Walking through the redesign of an 88-residue minibinder against a bacterial nucleotidyltransferase domain

The target, a polymerase nucleotidyl transferase domain-containing protein from Bacteria, has this sequence: MSSETRRDEVLAILQQFKDRRGERYGITRIGLFGSVARGDSGPDSDIDVVYETDAPNLFRASHMRQELEEWMGCHVDVIRLRARMNPRLKARIQNEARYVT
The starting binder, the first template, has this sequence: NPENESEKFEDLIEYVSAVAPGITRESFLKLSDEEKEEIMRRLAKMPIAKIILKTLQRAKKYADPNNPLDREFIKQVRYFKKAVEELQ

Here is the predicted structure of the unmutated complex.
């Protein structure tokens, strides 16, 4: 499977996740960044997810990460995009992120 | 200093506030290592402690070794992991 095909498959799963779980987890925007988003990942690469919410809840976010791993079948790392965060990480996300609709 | 912002440390403090009400970034940093370890032992007793630990362990991949709050984050995750393991 090509890295660009994997990216598209992951984005499709993420779109289904937003459609079916967005209200449960308070998601206003959710996207993919990191090696999978860039198209330079292997089949077992970790998935980097960024999301936004109007009602942050860290315990809910921890459950969301766990369910994302169940849907994706691999490790998922989740970052909430916010104004005050590590600026190098924020810039990386701004450059790389691919958001679902 | 904006270049030393750490979203992962702020998340840690928010988890900690569930077992140490009123704790802030500033008040936590002033605690002794022994006081911080006791807080991590309290966090480890939460029903969802293993989920929290997995989340925090994954967040280490974004840590910057030149960021002092990220170094503190890594240290506290180590205390938390130890505390969770001791309850097994």

Every structure and every effect on binding described here was computed by a prediction model; nothing was measured at the bench. Enzymes of this family transfer a nucleotide onto an acceptor molecule.

The modelled site had three parts. The first was a basic patch, made of the target's Arg80, Arg82 and Arg84 with Met85 and Asn86 beside them. The second was acidic, formed by the target's Asp46, Asp48 and Asp77. The third was a target helix offering Leu58, Phe59, Ser62, Arg65 and Glu69. The binder met them mainly with two helices. Its helix 1 brought acids (Glu7, Asp11, Glu14) and Tyr15 towards the arginines and the target's Leu58. Its helix 4 laid Ile48, Ile51 and Ile52 against the target's Phe59, and further along placed Arg58, Lys61 and Tyr62 near the acidic residues. Each mutant below changed one binder residue of the current template, and a mutant replaced the template only when it was predicted to be better.

The first mutant carried Y62I, in helix 4, and it was predicted to diminish binding severely. Tyr62 had rested against the target's Phe33, Asp77, Ile79 and Leu89 and hydrogen-bonded to Asp48. With isoleucine the model could not settle on a reliable arrangement, so no new contacts can be read. The likely reason is that isoleucine has no aromatic ring to fill this largely greasy pocket. The template stayed as it was.

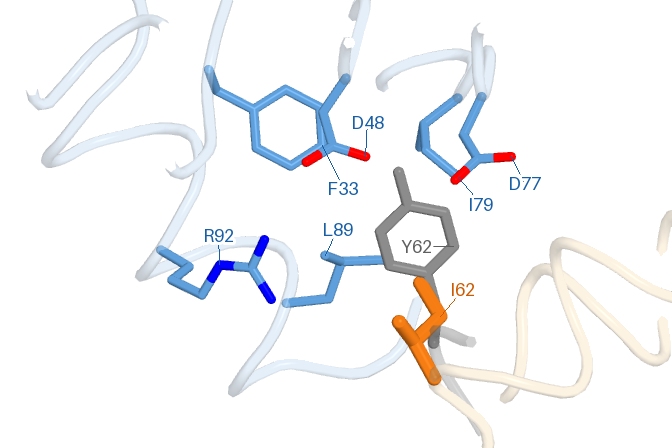
Y62I, with the target's Phe33, Asp48, Asp77, Ile79, Leu89 and Arg92; the old side chain is gray, the new one orange and the target's residues blue. Here and below, any dashes link polar atoms that lie close in one sampled model; the text follows the consensus of the predictions, so the two can differ.

Next came N67Q, in a loop after helix 4, and this mutant underperformed the template in silico. Asn67 had made only slight contact with the target's Asn86, and the longer glutamine made no lasting contact at all. Elsewhere, the binder's Ala18 came to rest on the target's Phe59. So small a local change does not really explain the drop, and the template was kept.

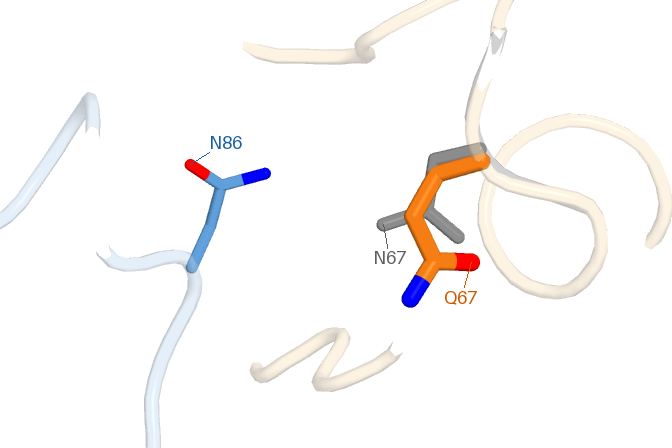
N67Q, with the target's Asn86.

The mutation E7P, in helix 1, followed, and the mutant was far less likely to bind, by the model. Glu7 had sat against the target's Arg82 and Met85, its side chain hydrogen-bonding to the backbone of Asn86. The proline version gave no dependable pose. Proline's side chain cannot form that hydrogen bond, which may be part of the cause. The template again stood.

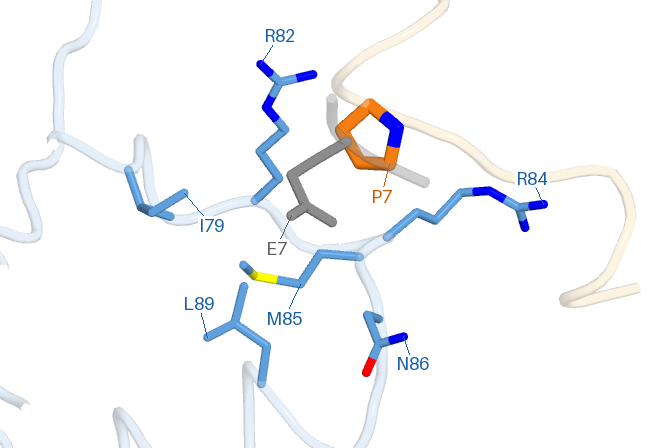
E7P in the starting design, with the target's Ile79, Arg82, Arg84, Met85, Asn86 and Leu89.

I52V, in helix 4, trimmed one carbon from a greasy side chain, and the mutant was predicted to boost binding by a large margin. Ile52 had touched the target's Phe59, whereas Val52 touched the neighboring Leu58. Changes spread across helix 1 and the loop before it: the binder's Glu5 gained a backbone-to-backbone hydrogen bond with the target's Asn86, Glu7 reached Leu89, and Glu10 reached Arg82. In exchange, Asp11 and Glu14 left Leu58, and Tyr15 left Phe59. Perhaps the smaller valine let the two proteins settle together better. I52V was carried forward as the new template.

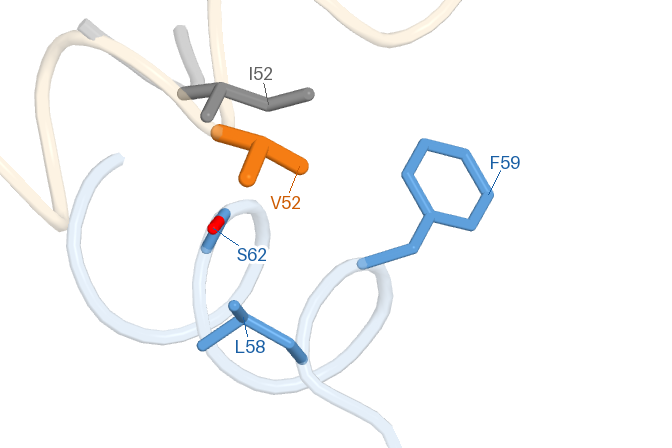
I52V, with the target's Leu58, Phe59 and Ser62.

E7P was then tried again, now alongside I52V, and it was once more predicted to weaken binding drastically. In this template Glu7 touched the target's Leu89 as well as Arg82 and Met85, and still held the backbone of Asn86. The proline mutant again lacked a trustworthy pose, and the same missing hydrogen bond offers a plausible reason. The template did not change.

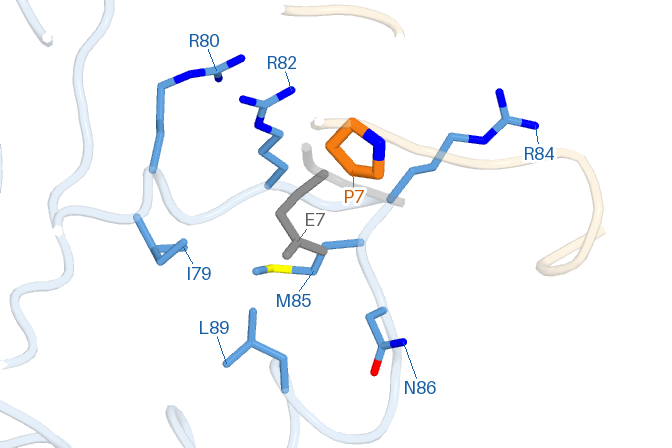
E7P in the I52V template, with the target's Ile79, Arg80, Arg82, Arg84, Met85, Asn86 and Leu89.

E3P, in the loop leading into helix 1, also underperformed by a wide margin in silico. Glu3 had only grazed the target's Pro87, and Pro3 held no steady contact. The larger differences lay away from the mutation. The binder's Asp11 lost its salt bridge with the target's Arg80, Ile51 lost Phe59 and Val52 lost Leu58, while Asp11 and Glu14 returned to Leu58 and Tyr15 hydrogen-bonded to that residue's backbone. The contacts show a rearranged interface but not why this mutation caused it. The template was retained.

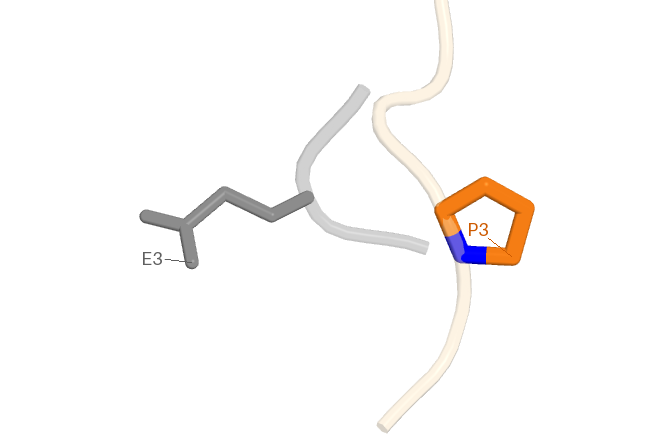
E3P, with the old binder laid onto the new pose; no target residue is close enough to be drawn.

I48T, at the start of helix 4, replaced a greasy side chain with a smaller, partly polar one, and the mutant was predicted to boost binding, plainly though not dramatically. Both Ile48 and Thr48 lay against the target's Phe59, and the binder's Val52 now touched Phe59 too. The reduced bulk may have made room for that second contact. The template now became I48T/I52V.

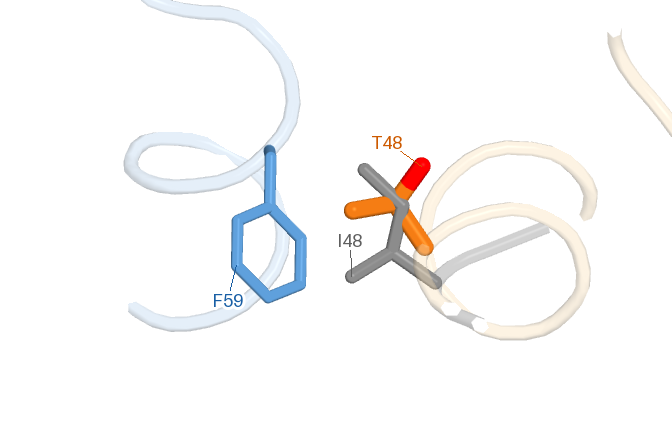
I48T, with the target's Phe59.

The mutant T55W, in the middle of helix 4, was much less likely to bind, by the model. Thr55 had hydrogen-bonded to the target's Ser62 and Arg65 and nestled against Ser62. With tryptophan the predicted pose was too uncertain to interpret. The indole is far larger than threonine's side chain and was probably too big for this spot. The template was unchanged.

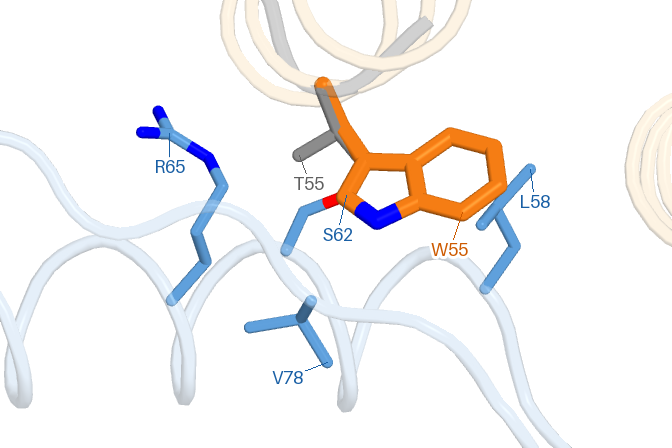
T55W laid onto the earlier design's pose, with the target's Leu58, Ser62, Arg65 and Val78.

D64F, in the loop after helix 4, exchanged a charge for an aromatic ring, and its predicted binding was about level with the template's. Asp64 had formed a salt bridge with the target's Arg88; Phe64 instead lay against Asn86 and Arg88, while the binder's Tyr62 gained contact with Asp48. The ring's broader contact may have made up for the lost charge pairing. With no clear gain, the mutation was not carried forward.

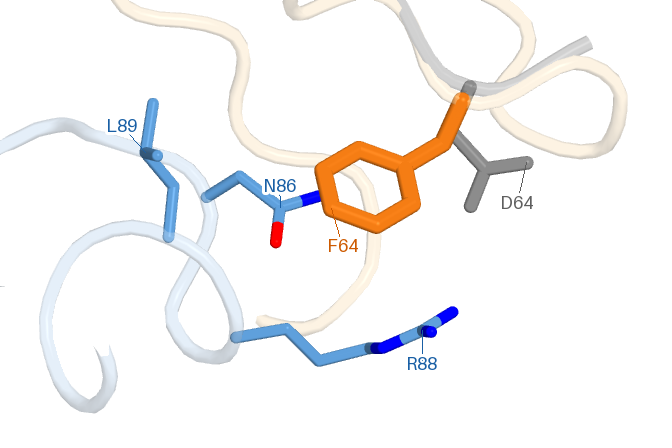
D64F, with the target's Asn86, Arg88 and Leu89.

E7P was tested a third time, in the I48T/I52V template, and it was predicted to diminish binding, though less severely than before. This time the pose could be read. Pro7 still touched the target's Arg82 and Met85 but had lost Leu89 and the hydrogen bond to the backbone of Asn86. The binder's Glu5 also lost its backbone hydrogen bond with Asn86, and Arg25 moved off Arg84, while Pro2 gained Pro87. Weaker anchoring at Asn86 is a reasonable explanation. The template held.

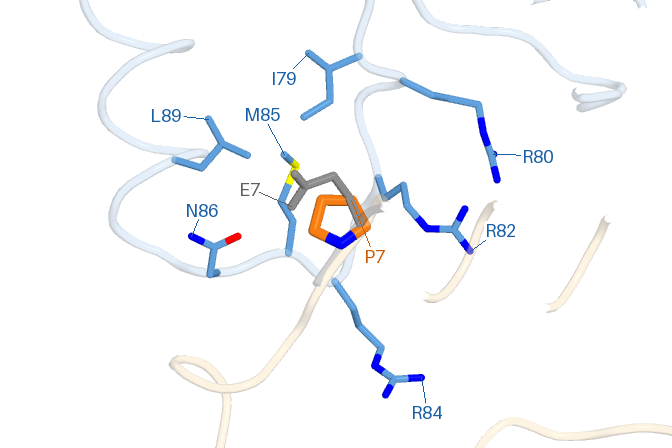
E7P in the I48T/I52V template, with the target's Ile79, Arg80, Arg82, Arg84, Met85, Asn86 and Leu89.

E3R reversed the charge at position 3, and the mutant underperformed the template in silico. Glu3 had brushed the target's Pro87 and Arg88; Arg3 made only faint contact with Pro87, and the binder's Tyr62 gained Asp48. A positive side chain near the target's Arg88 was probably unwelcome, though such light contacts leave this uncertain. The mutation was dropped.

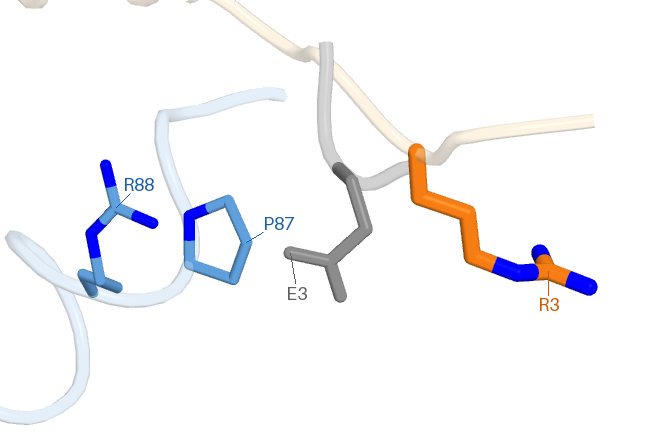
E3R, with the target's Pro87 and Arg88.

L56E, in helix 4, put an acid where there had been a greasy side chain, and it was predicted to impair binding badly. Leu56 had rested on the target's Leu58, while the glutamate mutant yielded no pose worth reading. A charged group is a poor partner for a leucine, which probably contributed. The template remained.

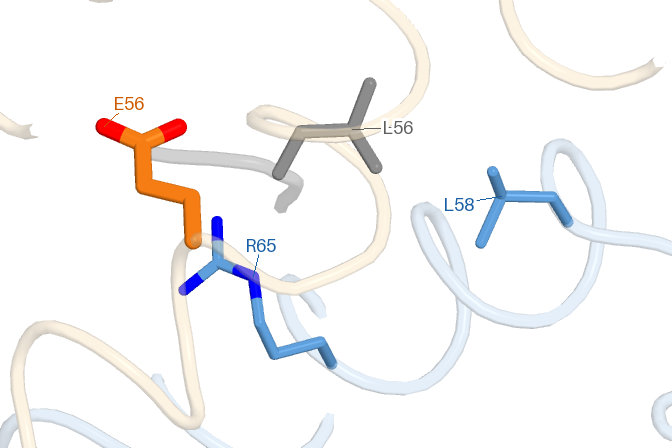
L56E laid onto the earlier design's pose, with the target's Leu58 and Arg65.

P2Y, near the start of the chain, made the mutant less likely to bind, by the model. Pro2 had made marginal contact with the target's Pro87, and Tyr2 made similarly light contact with Met85 and Pro87. Nothing in these contacts accounts for the decline. The template was kept.

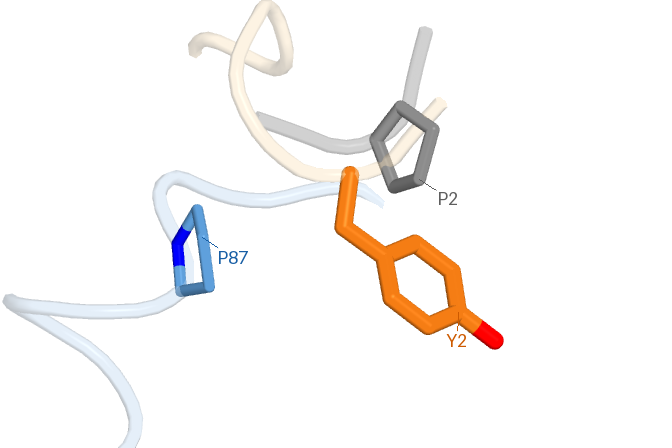
P2Y, with the target's Pro87.

Y62F returned to position 62, removing only the hydroxyl, and the mutant was predicted to bind about as well as the template. Phe62 kept the target's Phe33, Asp77, Ile79 and Leu89 and lay against Asp48, to which Tyr62 had hydrogen-bonded. The binder's Thr55 also gained Arg65, and Lys61 a salt bridge with Asp46. Keeping the aromatic ring seems to have mattered more than keeping the hydroxyl. The template did not change.

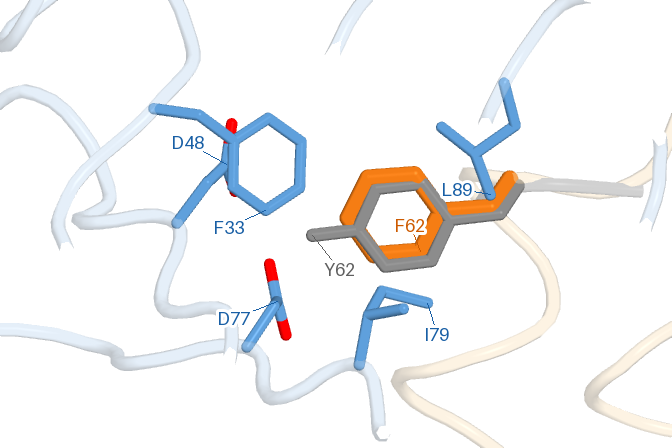
Y62F, with the target's Phe33, Asp48, Asp77, Ile79 and Leu89.

D11Q, in helix 1, swapped an acid for a neutral side chain of similar character, and it was predicted to diminish binding greatly. Asp11 had formed salt bridges with the target's Arg80 and Arg82. The glutamine mutant had no reliable pose, but an uncharged side chain cannot form a salt bridge, which probably explains much of the loss. The template stayed in place.

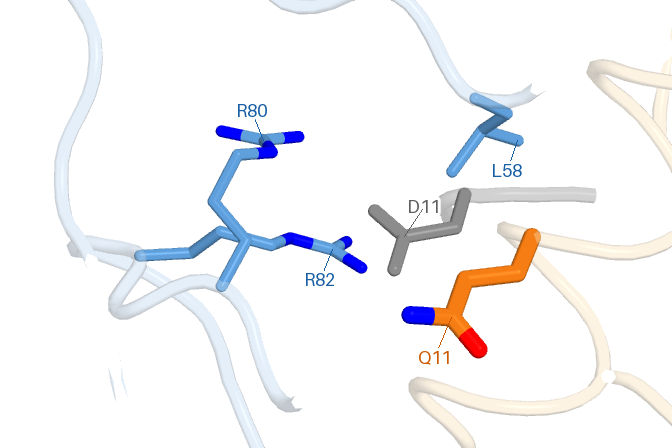
D11Q, with the target's Leu58, Arg80 and Arg82.

E7R reversed the charge at position 7, and the mutant underperformed in silico by a large margin. Arg7 lay against the target's Ile79, Arg82 and Met85, but Leu89 and the side chain's hydrogen bond to the backbone of Asn86 were gone. The binder's Glu3 gained a hydrogen bond to Asn86 through its own backbone, while Lys61 moved off Asp77 and Tyr62 off Leu89. Setting a positive charge beside the target's Arg82 was probably costly. The template was not replaced.

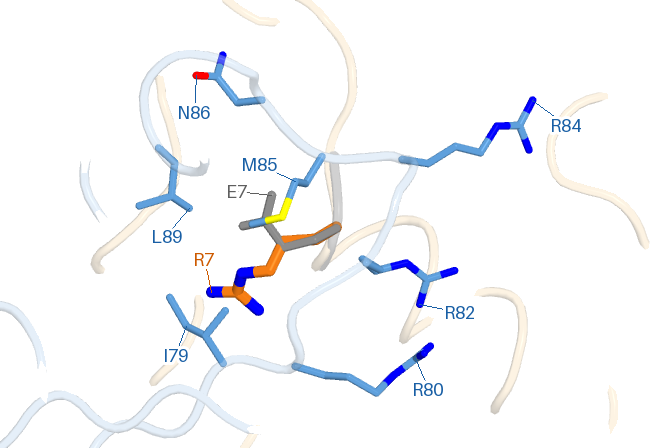
E7R, with the target's Ile79, Arg80, Arg82, Arg84, Met85, Asn86 and Leu89.

The best design overall was therefore the I48T/I52V template, predicted to bind far better than the starting binder: NPENESEKFEDLIEYVSAVAPGITRESFLKLSDEEKEEIMRRLAKMPTAKIVLKTLQRAKKYADPNNPLDREFIKQVRYFKKAVEELQ

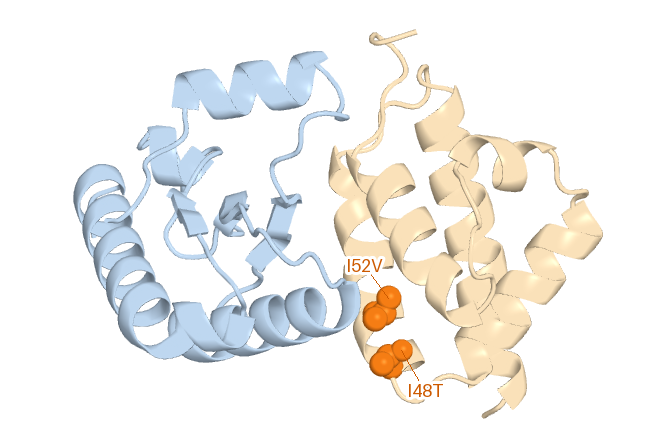
The whole final complex, with the target pale blue, the binder pale orange and the side chains that differ from the start shown as orange spheres.

Taken together, the predictions favor a binder that matches each part of this site in kind. Facing the target's arginines, helix 1 should keep its acids: Asp11 did not tolerate a neutral replacement, and Glu7 tolerated neither proline nor arginine. Glu5, Glu10 and Glu14 also faced this patch but were never varied. Against the target's Leu58 and Phe59, the favored side chains were modest in size, valine at 52 and threonine at 48, with greasy Leu56 kept free of charge. Position 55 suited small, polar threonine and not tryptophan. Position 62 called for an aromatic ring, with or without the hydroxyl. Arg58 and Lys61 paired with the target's acids, a sensible match that no mutation tested. Position 64 accepted either an acid or phenylalanine. The changes tried at positions 2, 3 and 67 all lowered predicted binding despite slight contacts, so those residues are best left alone, for reasons that remain unclear. Above all, the predictions advise against positive charge beside the target's arginines, acid against its leucine, and excess bulk along helix 4.